The binder, a nanobody, covers a mostly helical surface of a putative BRCT domain protein from Botryosphaeriaceae, where aromatic and aliphatic side chains lie among polar and acidic ones.

Target sequence: MPDQADQARAQSPLAGVILCCTSINAEQRNELAKWATEMGAAHKYDLTSDVTHLVVGHIDTHKYKYVAKERPDVKVVTPKWVAAVRESWLQGGETDVEKLEEEHRVPTFFDLRICITGFEELSQRKYLEDTVIAHGAFYQGDLTKAVTHLIVAVPTGKKYDFARQHKIKTVSLEWITDSIERRMTLDETLYDPILPREEPTK

Starting nanobody: EVQLVESGGGLVQAGESLRLSCAASGSVGKIILMGWYRQPPGKQREGVAAIGMLGKKEYAESVKGRFAISKANAKNTVYLQMNSLRPEDTAVYYCKVFDTRGNYWGQGTQVTVSS

Predicted structure:
């Protein structure tokens, strides 16, 4: 595919992209950086102010949390994005980089295991379950130590007490809605179910 | 406090259509699920249709294909388009909103479908 690479190099399908990796092992990161550079991108080891894309292995990292809080302009993608753009580019057709970016976006609740407590209506529990699954989470009806997050309607009860005694994040329902709006998992400490919430504008 | 105002009910003949609307006002949090319930004369309240914040729609079997739920996010408003109405659709229709702060019910609007 060298002849196609030469032709696509003139197009540079990732021109203007500056990517940074988080939670990606060194071998894979070096390969991603090489591929991205061949396609006209730059690679940065640090999350500098000019980074446009964060390539994410898992979301429990300082870089991910910083982007979620401070950099809504930065796109968060899996390594498959770079591979998919390269595959299309090497085949010589037009590459819709933005379409592939959306297809390979890191899901909002990527790899989280979510349990809920205090929602008595079956329809509400089912809706919340379906919603978190649709946004990349695993859902679990029983609270075990494998759960990463407990969504709490009222900060009482056996599930809530268990979560407080273990390394399970307890968050209010607004964490779900705000994270979905942001399209990234937001800082759980701002959504403690005991703390007063910021008042909505309505 | 959140207030829900239903409108659009009334008396119609079988086969005709009505459109219900429900506007949420006051200290409304982020709405997660909105829907319609109905209570036919002498019967228990039953679910009719619901729409989630992501646009997922659910319907009772008795209304599938005849009723359509929709929403206007900017207005915090949910709609129920009721087509091909039948006498058994006669009921008080209630709006329900589930937001980040809790559950709220409207006062209800009467729909009467005559033969």
């Amino acid at each position: 595919m060298p002849d196609q690479a030469d032709q696509a190099r003139a197009q540079s399908p990732l021109a203007g992209v500056i990517l940074c990796c988080t939670s990606i092992n060194a071998e894979q990161r070096n390969e991603l950086a090489k591929w991205a550079t061949e396609m006209g991108a730059a690679h940065k080891y640090d999350l500098t102010s000019d980074v446009t894309h964060l390539v994410v292995g898992h979301i429990d990292t300082h870089k991910y949390k910083y982007v979620a809080k401070e950099r809504p302009d930065v796109k968060v993608v899996t390594p498959k994005w770079v591979a998919a753009v390269r595959e299309s580019w090497l085949q010589g057709g037009e590459t819709d980089v933005e379409k592939l970016e959306e297809e390979h976006r890191v899901p909002t609740f990527f790899d989280l295991r979510i349990c809920i407590t205090g929602f008595e209506e079956l329809s509400q529990r089912k809706y919340l379950e379906d919603t978190v699954i649709a946004h990349g989470a695993f859902y679990q009806g029983d609270l075990t130590k494998a759960v990463t997050h407990l969504i709490v309607a009222v900060p009482t009860g056996k599930k809530y007490d268990f979560a407080r005694q273990h390394k399970i994040k307890t968050v209010s329902l607004e964490w779900i809605t705000d994270s979905i709006e942001r399209r990234m998992t937001l800082d759980e400490t701002l959504y403690d179910p005991i703390l007063p919430r910021e008042e909505p504008t309505k | 406090e959140v207030q829900l105002v239903e409108s659009g009910g009334g008396l119609v003949q079988a086969g005709e259509s009505l459109r219900l609307s429900c506007a949420a006002s006051g200290s409304v949090g982020k709405i997660i699920l909105m829907g319609w319930y109905r209570q036919p004369p002498g019967k228990q309240r039953e679910g009719v249709a619901a729409i989630g914040m992501l646009g997922k729609k659910e319907y009772a079997e008795s209304v599938k294909g005849r009723f359509a739920i929709s929403k206007a996010n900017a207005k915090n408003t949910v709609y129920l388009q009721m087509n091909s109405l039948r006498p058994e659709d006669t009921a008080v229709y209630y709006c329900k909103v589930f937001d980040t702060r809790g559950n709220y019910w409207g006062q209800g609007t009467q729909v009467t479908v005559s033969s």

Every structure and outcome here is computed, and none rests on a binding measurement. Each candidate is compared with the parent sequence, the best design so far. Numbering is sequential along each chain: residues cited up to 115 are the binder's, and higher ones are the target's.

## Candidate 1

Problem: Is weaker binding expected from p.Met53Phe with p.Phe98Trp than from the parent sequence?

Solution: No, far better binding is expected, and both mutations carry forward. In CDR2, Phe53 keeps methionine's backbone hydrogen bond to target Tyr127 and contact with Thr177, adding packing against Tyr127 and Ile180. In CDR3, Trp98 retains target Phe119, Gln124 and Leu173 and also reaches Leu128. Larger aromatics probably fill this hydrophobic patch better, though neither can be credited alone.

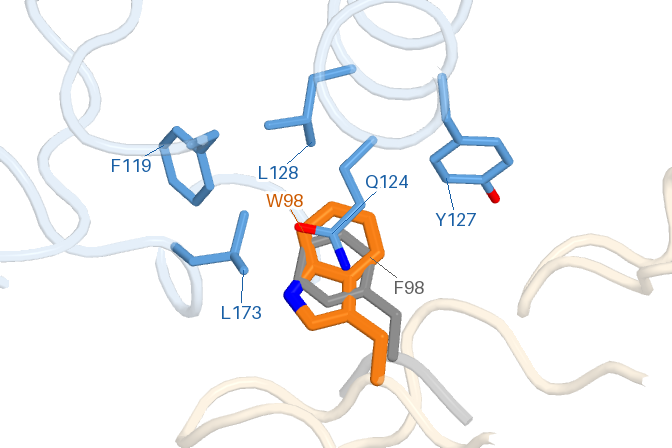
The p.Phe98Trp site, old side chain gray and new orange, with target Phe119, Gln124, Tyr127, Leu128 and Leu173 in blue. In every panel, a dashed line is a polar contact in that particular model; a bond that most other predictions lack is treated as absent in the text.

## Candidate 2

Problem: Does p.Thr100Lys leave binding intact?

Solution: No, it impairs predicted binding, so threonine stays. This CDR3 position trades a hydrogen bond to target Glu174 for a salt bridge but loses Leu173, while binder Asn103 gains a hydrogen bond to Glu121. The lost packing may outweigh the polar gains.

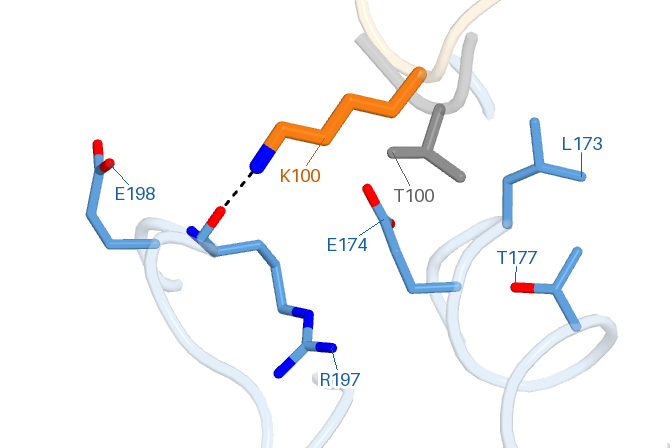
The p.Thr100Lys site with target Leu173, Glu174 and Thr177.

## Candidate 3

Problem: Is p.Leu54Glu a good or bad idea for binding?

Solution: A good idea: predicted affinity rises, and the mutation is kept. Leucine in CDR2 rests against target Ile180. Glutamate preserves that contact and also packs and hydrogen-bonds with His135, suggesting that this spot suits a nonpolar stem with a polar tip.

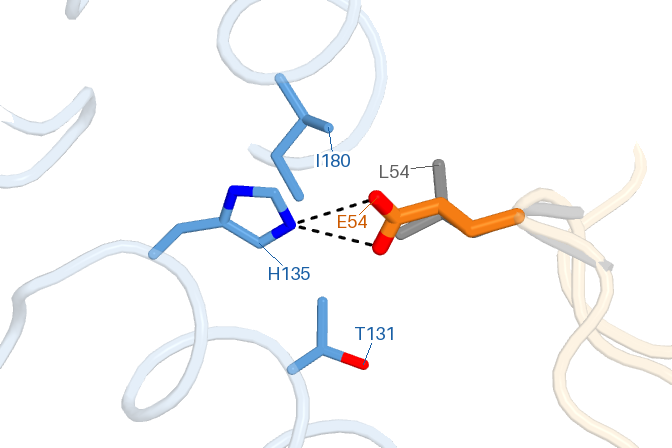
The p.Leu54Glu site with target Thr131, His135 and Ile180.

## Candidate 4

Problem: Is the p.Val28Ile candidate predicted to be the better binder?

Solution: No, it is predicted comparable, and valine stays. Neither side chain at this CDR1 position consistently touches the target, which may explain the indifference. Binder Glu58 comes near the similarly charged target Asp130 without evident cost.

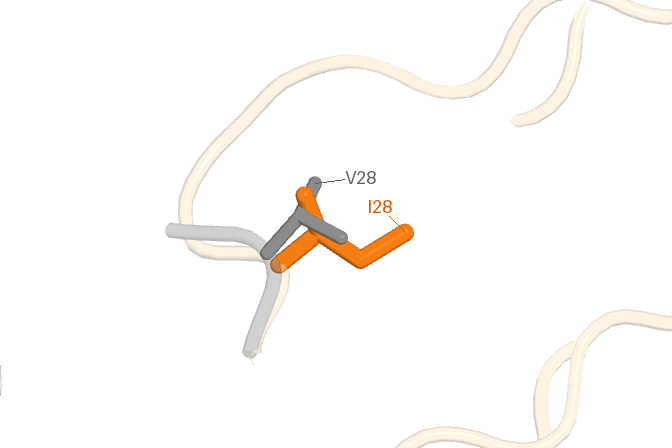
The p.Val28Ile site, with no target residue near enough to draw.

## Candidate 5

Problem: Would one expect p.Ile32Leu, p.Glu58Asp and p.Lys96Asp together to weaken binding?

Solution: No, better binding is expected, and all three enter the parent sequence. In CDR1, Leu32 adds target Thr177 to isoleucine's contacts with Tyr127 and Leu173. Binder Leu33 gains Ser123, while Lys30 and Phe53 gain packing against Glu181. CDR2 position 58 has no lasting contact either way, and CDR3 position 96 gives up its salt bridge to Glu121. Improved packing plausibly compensates, but this candidate cannot separate the mutations.

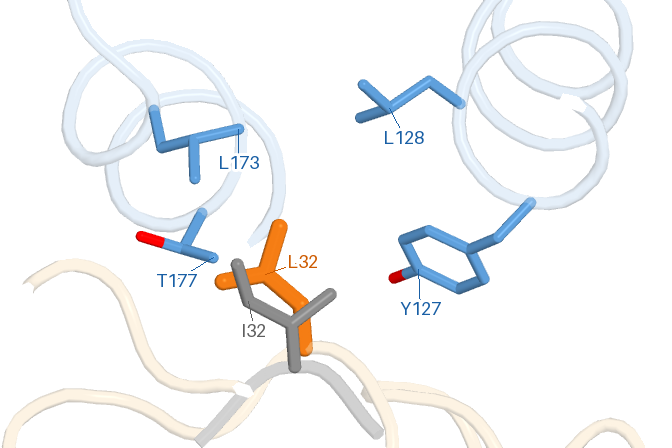
The p.Ile32Leu site with target Tyr127, Leu128, Leu173 and Thr177.

## Candidate 6

Problem: Do p.Phe53Ile and p.Trp98Thr leave binding intact?

Solution: No, predicted binding is severely impaired, and both are discarded. In the parent sequence, Phe53 covers target Thr177, Ile180 and Glu181, and Trp98 lies against the patch around Phe119 and Leu128. The candidate has no reliable placement, so lost aromatic packing is only a likely explanation.

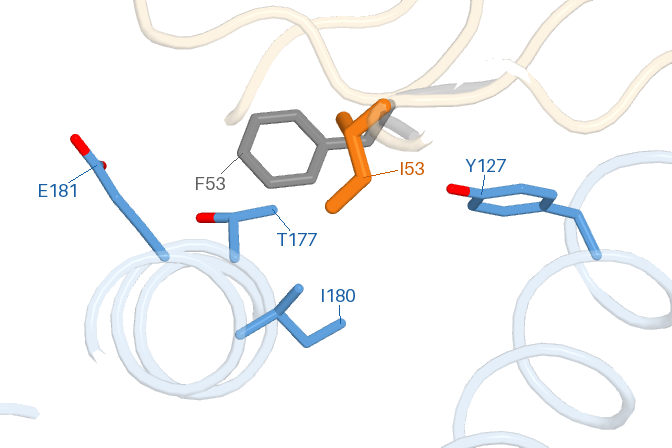
The p.Phe53Ile site with target Tyr127, Thr177, Ile180 and Glu181.

## Candidate 7

Problem: How about p.Lys30Phe with p.Phe53Leu: good idea or bad?

Solution: Bad: modelled binding drops sharply, and neither is kept. In CDR1, Phe30 still meets target Thr177 but cannot form lysine's salt bridges to Asp178 and Glu181. Leu53 loses phenylalanine's packing and merely grazes Tyr127 and Ile180. Either loss could contribute.

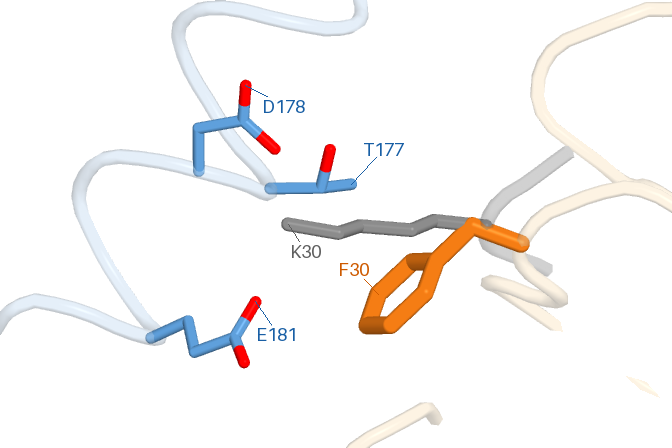
The p.Lys30Phe site with target Thr177, Asp178 and Glu181.

## Candidate 8

Problem: Is the candidate with p.Leu32Ile and p.Arg101Gln predicted to bind better?

Solution: No, it is predicted worse, and the parent sequence stands. Ile32 keeps leucine's partners, but binder Leu33 loses target Ser123, and Lys30 and Phe53 lose packing against Glu181. CDR3 position 101 only brushes the target before and after, so the cost may lie in shifted neighbours.

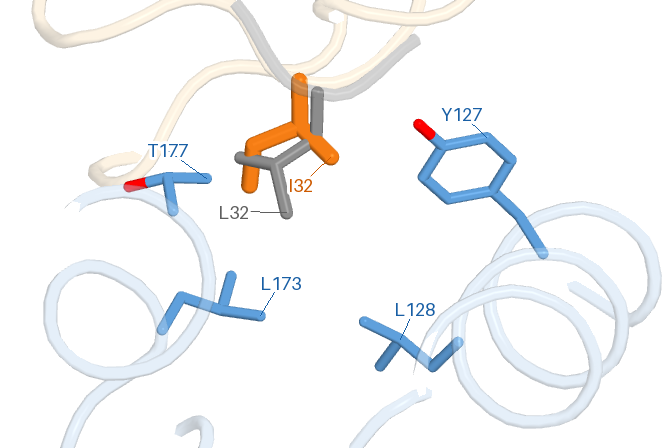
The p.Leu32Ile site with target Tyr127, Leu128, Leu173 and Thr177.

## Candidate 9

Problem: Is weaker binding predicted for p.Gly52Phe with p.Arg101His?

Solution: Yes, much weaker binding is predicted, and both are dropped. In CDR2, Phe52 presses against target Tyr127, which glycine hardly reaches, but binder Leu32 and Leu33 lose that ring. His101 skims Glu174 instead of the Arg197 loop. The added bulk at 52 may displace more useful packing.

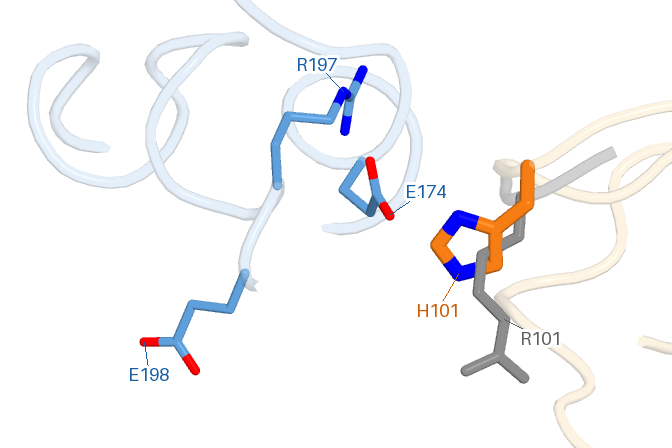
The p.Arg101His site with target Glu174, Arg197 and Glu198.

## Candidate 10

Problem: Does binding stay intact with p.Leu32Asn and p.Phe53Lys?

Solution: No, computed binding suffers greatly, and neither carries forward. Leu32 and Phe53 together cover target Tyr127, Leu173, Thr177, Ile180 and Glu181. Burying polar replacements there is probably costly, although no dependable bound structure emerges to show it.

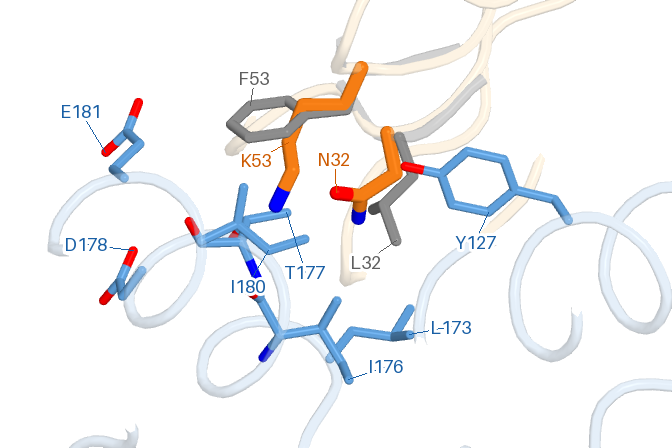
The p.Leu32Asn and p.Phe53Lys candidate laid onto the parent sequence's pose, with target Tyr127, Leu173, Thr177 and Ile180.

## Candidate 11

Problem: Are p.Gly52Met, p.Lys56Arg and p.Gly102Tyr a good or bad idea?

Solution: A bad idea: predicted binding falls steeply, and all are discarded. Beforehand, Gly52 and Lys56 in CDR2 lightly touch target Tyr127 and Asp130 respectively, while Gly102 in CDR3 has no stable partner. Replacing glycines may strain the loops, but the candidate's placement is too uncertain for contacts to explain the result.

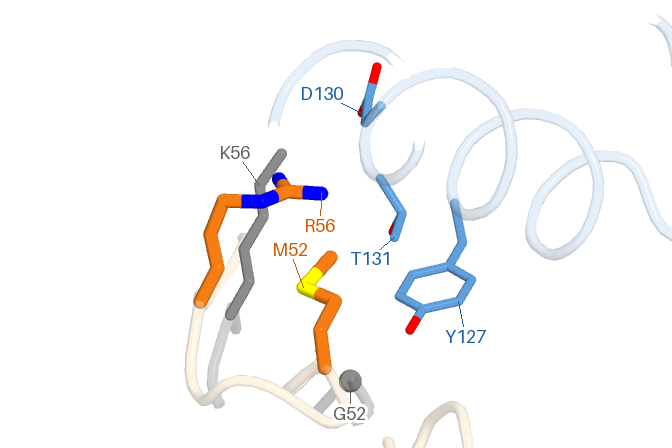
The p.Lys56Arg and p.Gly52Met sites with target Tyr127, Asp130 and Thr131.

## Candidate 12

Problem: Do p.Leu32Ile and p.Thr100Val give the better predicted binder?

Solution: No, the prediction is worse, and neither is kept. Ile32 loses target Thr177. Val100 retains Glu174 and the backbone hydrogen bond to Arg197 but loses Leu173. Thinner packing on this helix is a plausible cause.

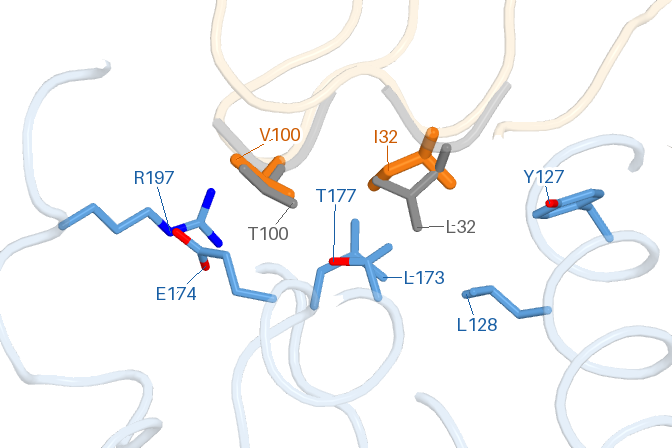
The p.Leu32Ile and p.Thr100Val sites with target Tyr127, Leu173, Glu174, Thr177 and Arg197.

## Candidate 13

Problem: Would one expect p.Leu32Ile alone to weaken binding?

Solution: Yes, weaker binding is expected, so leucine stays. Ile32 holds target Tyr127 and Leu173 but loses Thr177. Binder Leu33 loses Ser123, Trp98 loses Tyr127, and Phe53 exchanges Glu181 for Tyr127. This isolates a preference for leucine, perhaps because isoleucine's branching next to the backbone unsettles the surrounding fit.

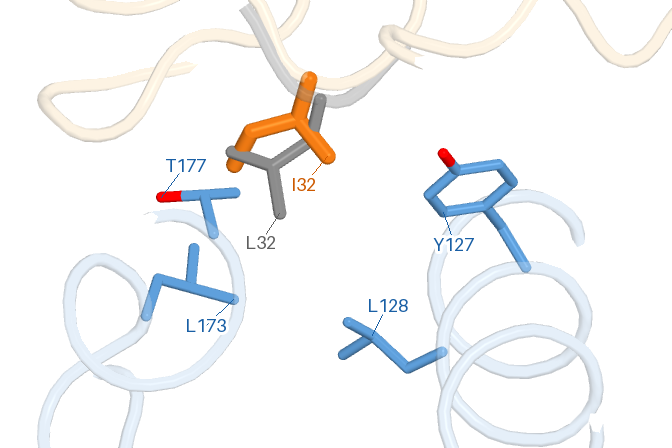
The p.Leu32Ile site with target Tyr127, Leu128, Leu173 and Thr177.

## Candidate 14

Problem: Do p.Ser27Trp and p.Glu54Asp leave binding intact?

Solution: No, they greatly impair predicted binding and are dropped. In CDR1, Trp27 lies against target Glu199 and Pro200, where serine only grazes the proline. The shorter Asp54 leaves His135 and Ile180 to hydrogen-bond with Tyr127, which loses packing from binder Leu32 and Trp98. Glutamate's reach may matter, though the tryptophan could share the blame.

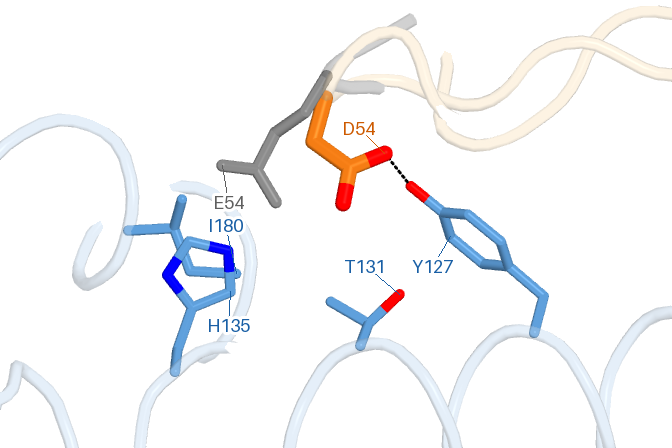
The p.Glu54Asp site with target Tyr127, Thr131, His135 and Ile180.

## Candidate 15

Problem: What about p.Gly29Thr with p.Asn103Asp: good idea or bad?

Solution: Good: computed affinity rises, and both are kept. In CDR1, Thr29 meets target Pro200, where glycine has no steady contact. In CDR3, Asp103 turns a faint touch on Gln124 into a hydrogen bond. These gains apparently outweigh binder Glu54's lost packing against His135 and Arg101's approach to the positive Arg197.

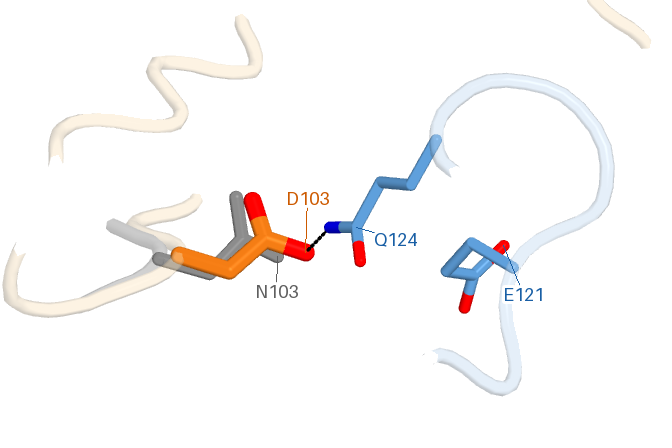
The p.Asn103Asp site with target Glu121 and Gln124.

## Candidate 16

Problem: Is the candidate with p.Val28Trp and p.Glu54Lys predicted to be the better binder?

Solution: No, it is predicted far worse, and the parent sequence stands. Val28 scarcely reaches target Pro200, while Glu54 hydrogen-bonds to His135 and touches Ile180. Added bulk or reversed charge could be responsible; without a trustworthy pose, the cause remains open.

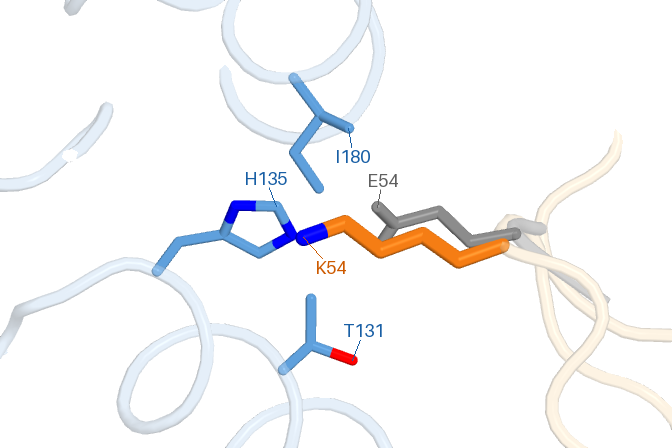
The p.Glu54Lys site laid onto the parent sequence's pose, with target Thr131, His135 and Ile180.

## What the target wants

Candidate 15 is the overall best, with a confidently modelled interface and far better predicted binding than the start.

Final nanobody: EVQLVESGGGLVQAGESLRLSCAASGSVTKILLMGWYRQPPGKQREGVAAIGFEGKKDYAESVKGRFAISKANAKNTVYLQMNSLRPEDTAVYYCDVWDTRGDYWGQGTQVTVSS

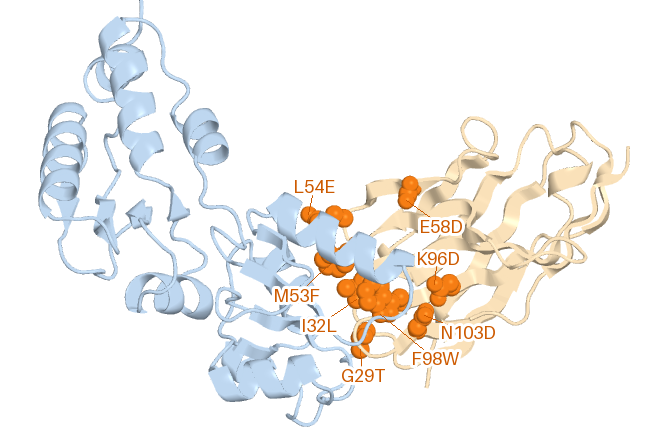
The final complex, target pale blue and binder pale orange, with side chains that differ from the start as orange spheres.

The predictions favor a hydrophobic centre on the binder: leucine at 32 against target Tyr127, Leu173 and Thr177, phenylalanine at 53 against Thr177 and Ile180, and tryptophan at 98 against Phe119, Leu128 and Leu173.

Around it, they favor glutamate at 54 for target His135 and threonine at 100 for Leu173 and Glu174. The best design also keeps Lys30 opposite Asp178 and Glu181, and benefits jointly from Thr29 against Pro200 and Asp103 bonding to Gln124.

The predictions disfavor isoleucine at 32 and lysine at 100. On the evidence of combined mutations only, they also argue against shrinking the aromatics, making the centre polar, adding bulk at Gly52, removing Lys30's charge, and shortening Glu54 or reversing its charge.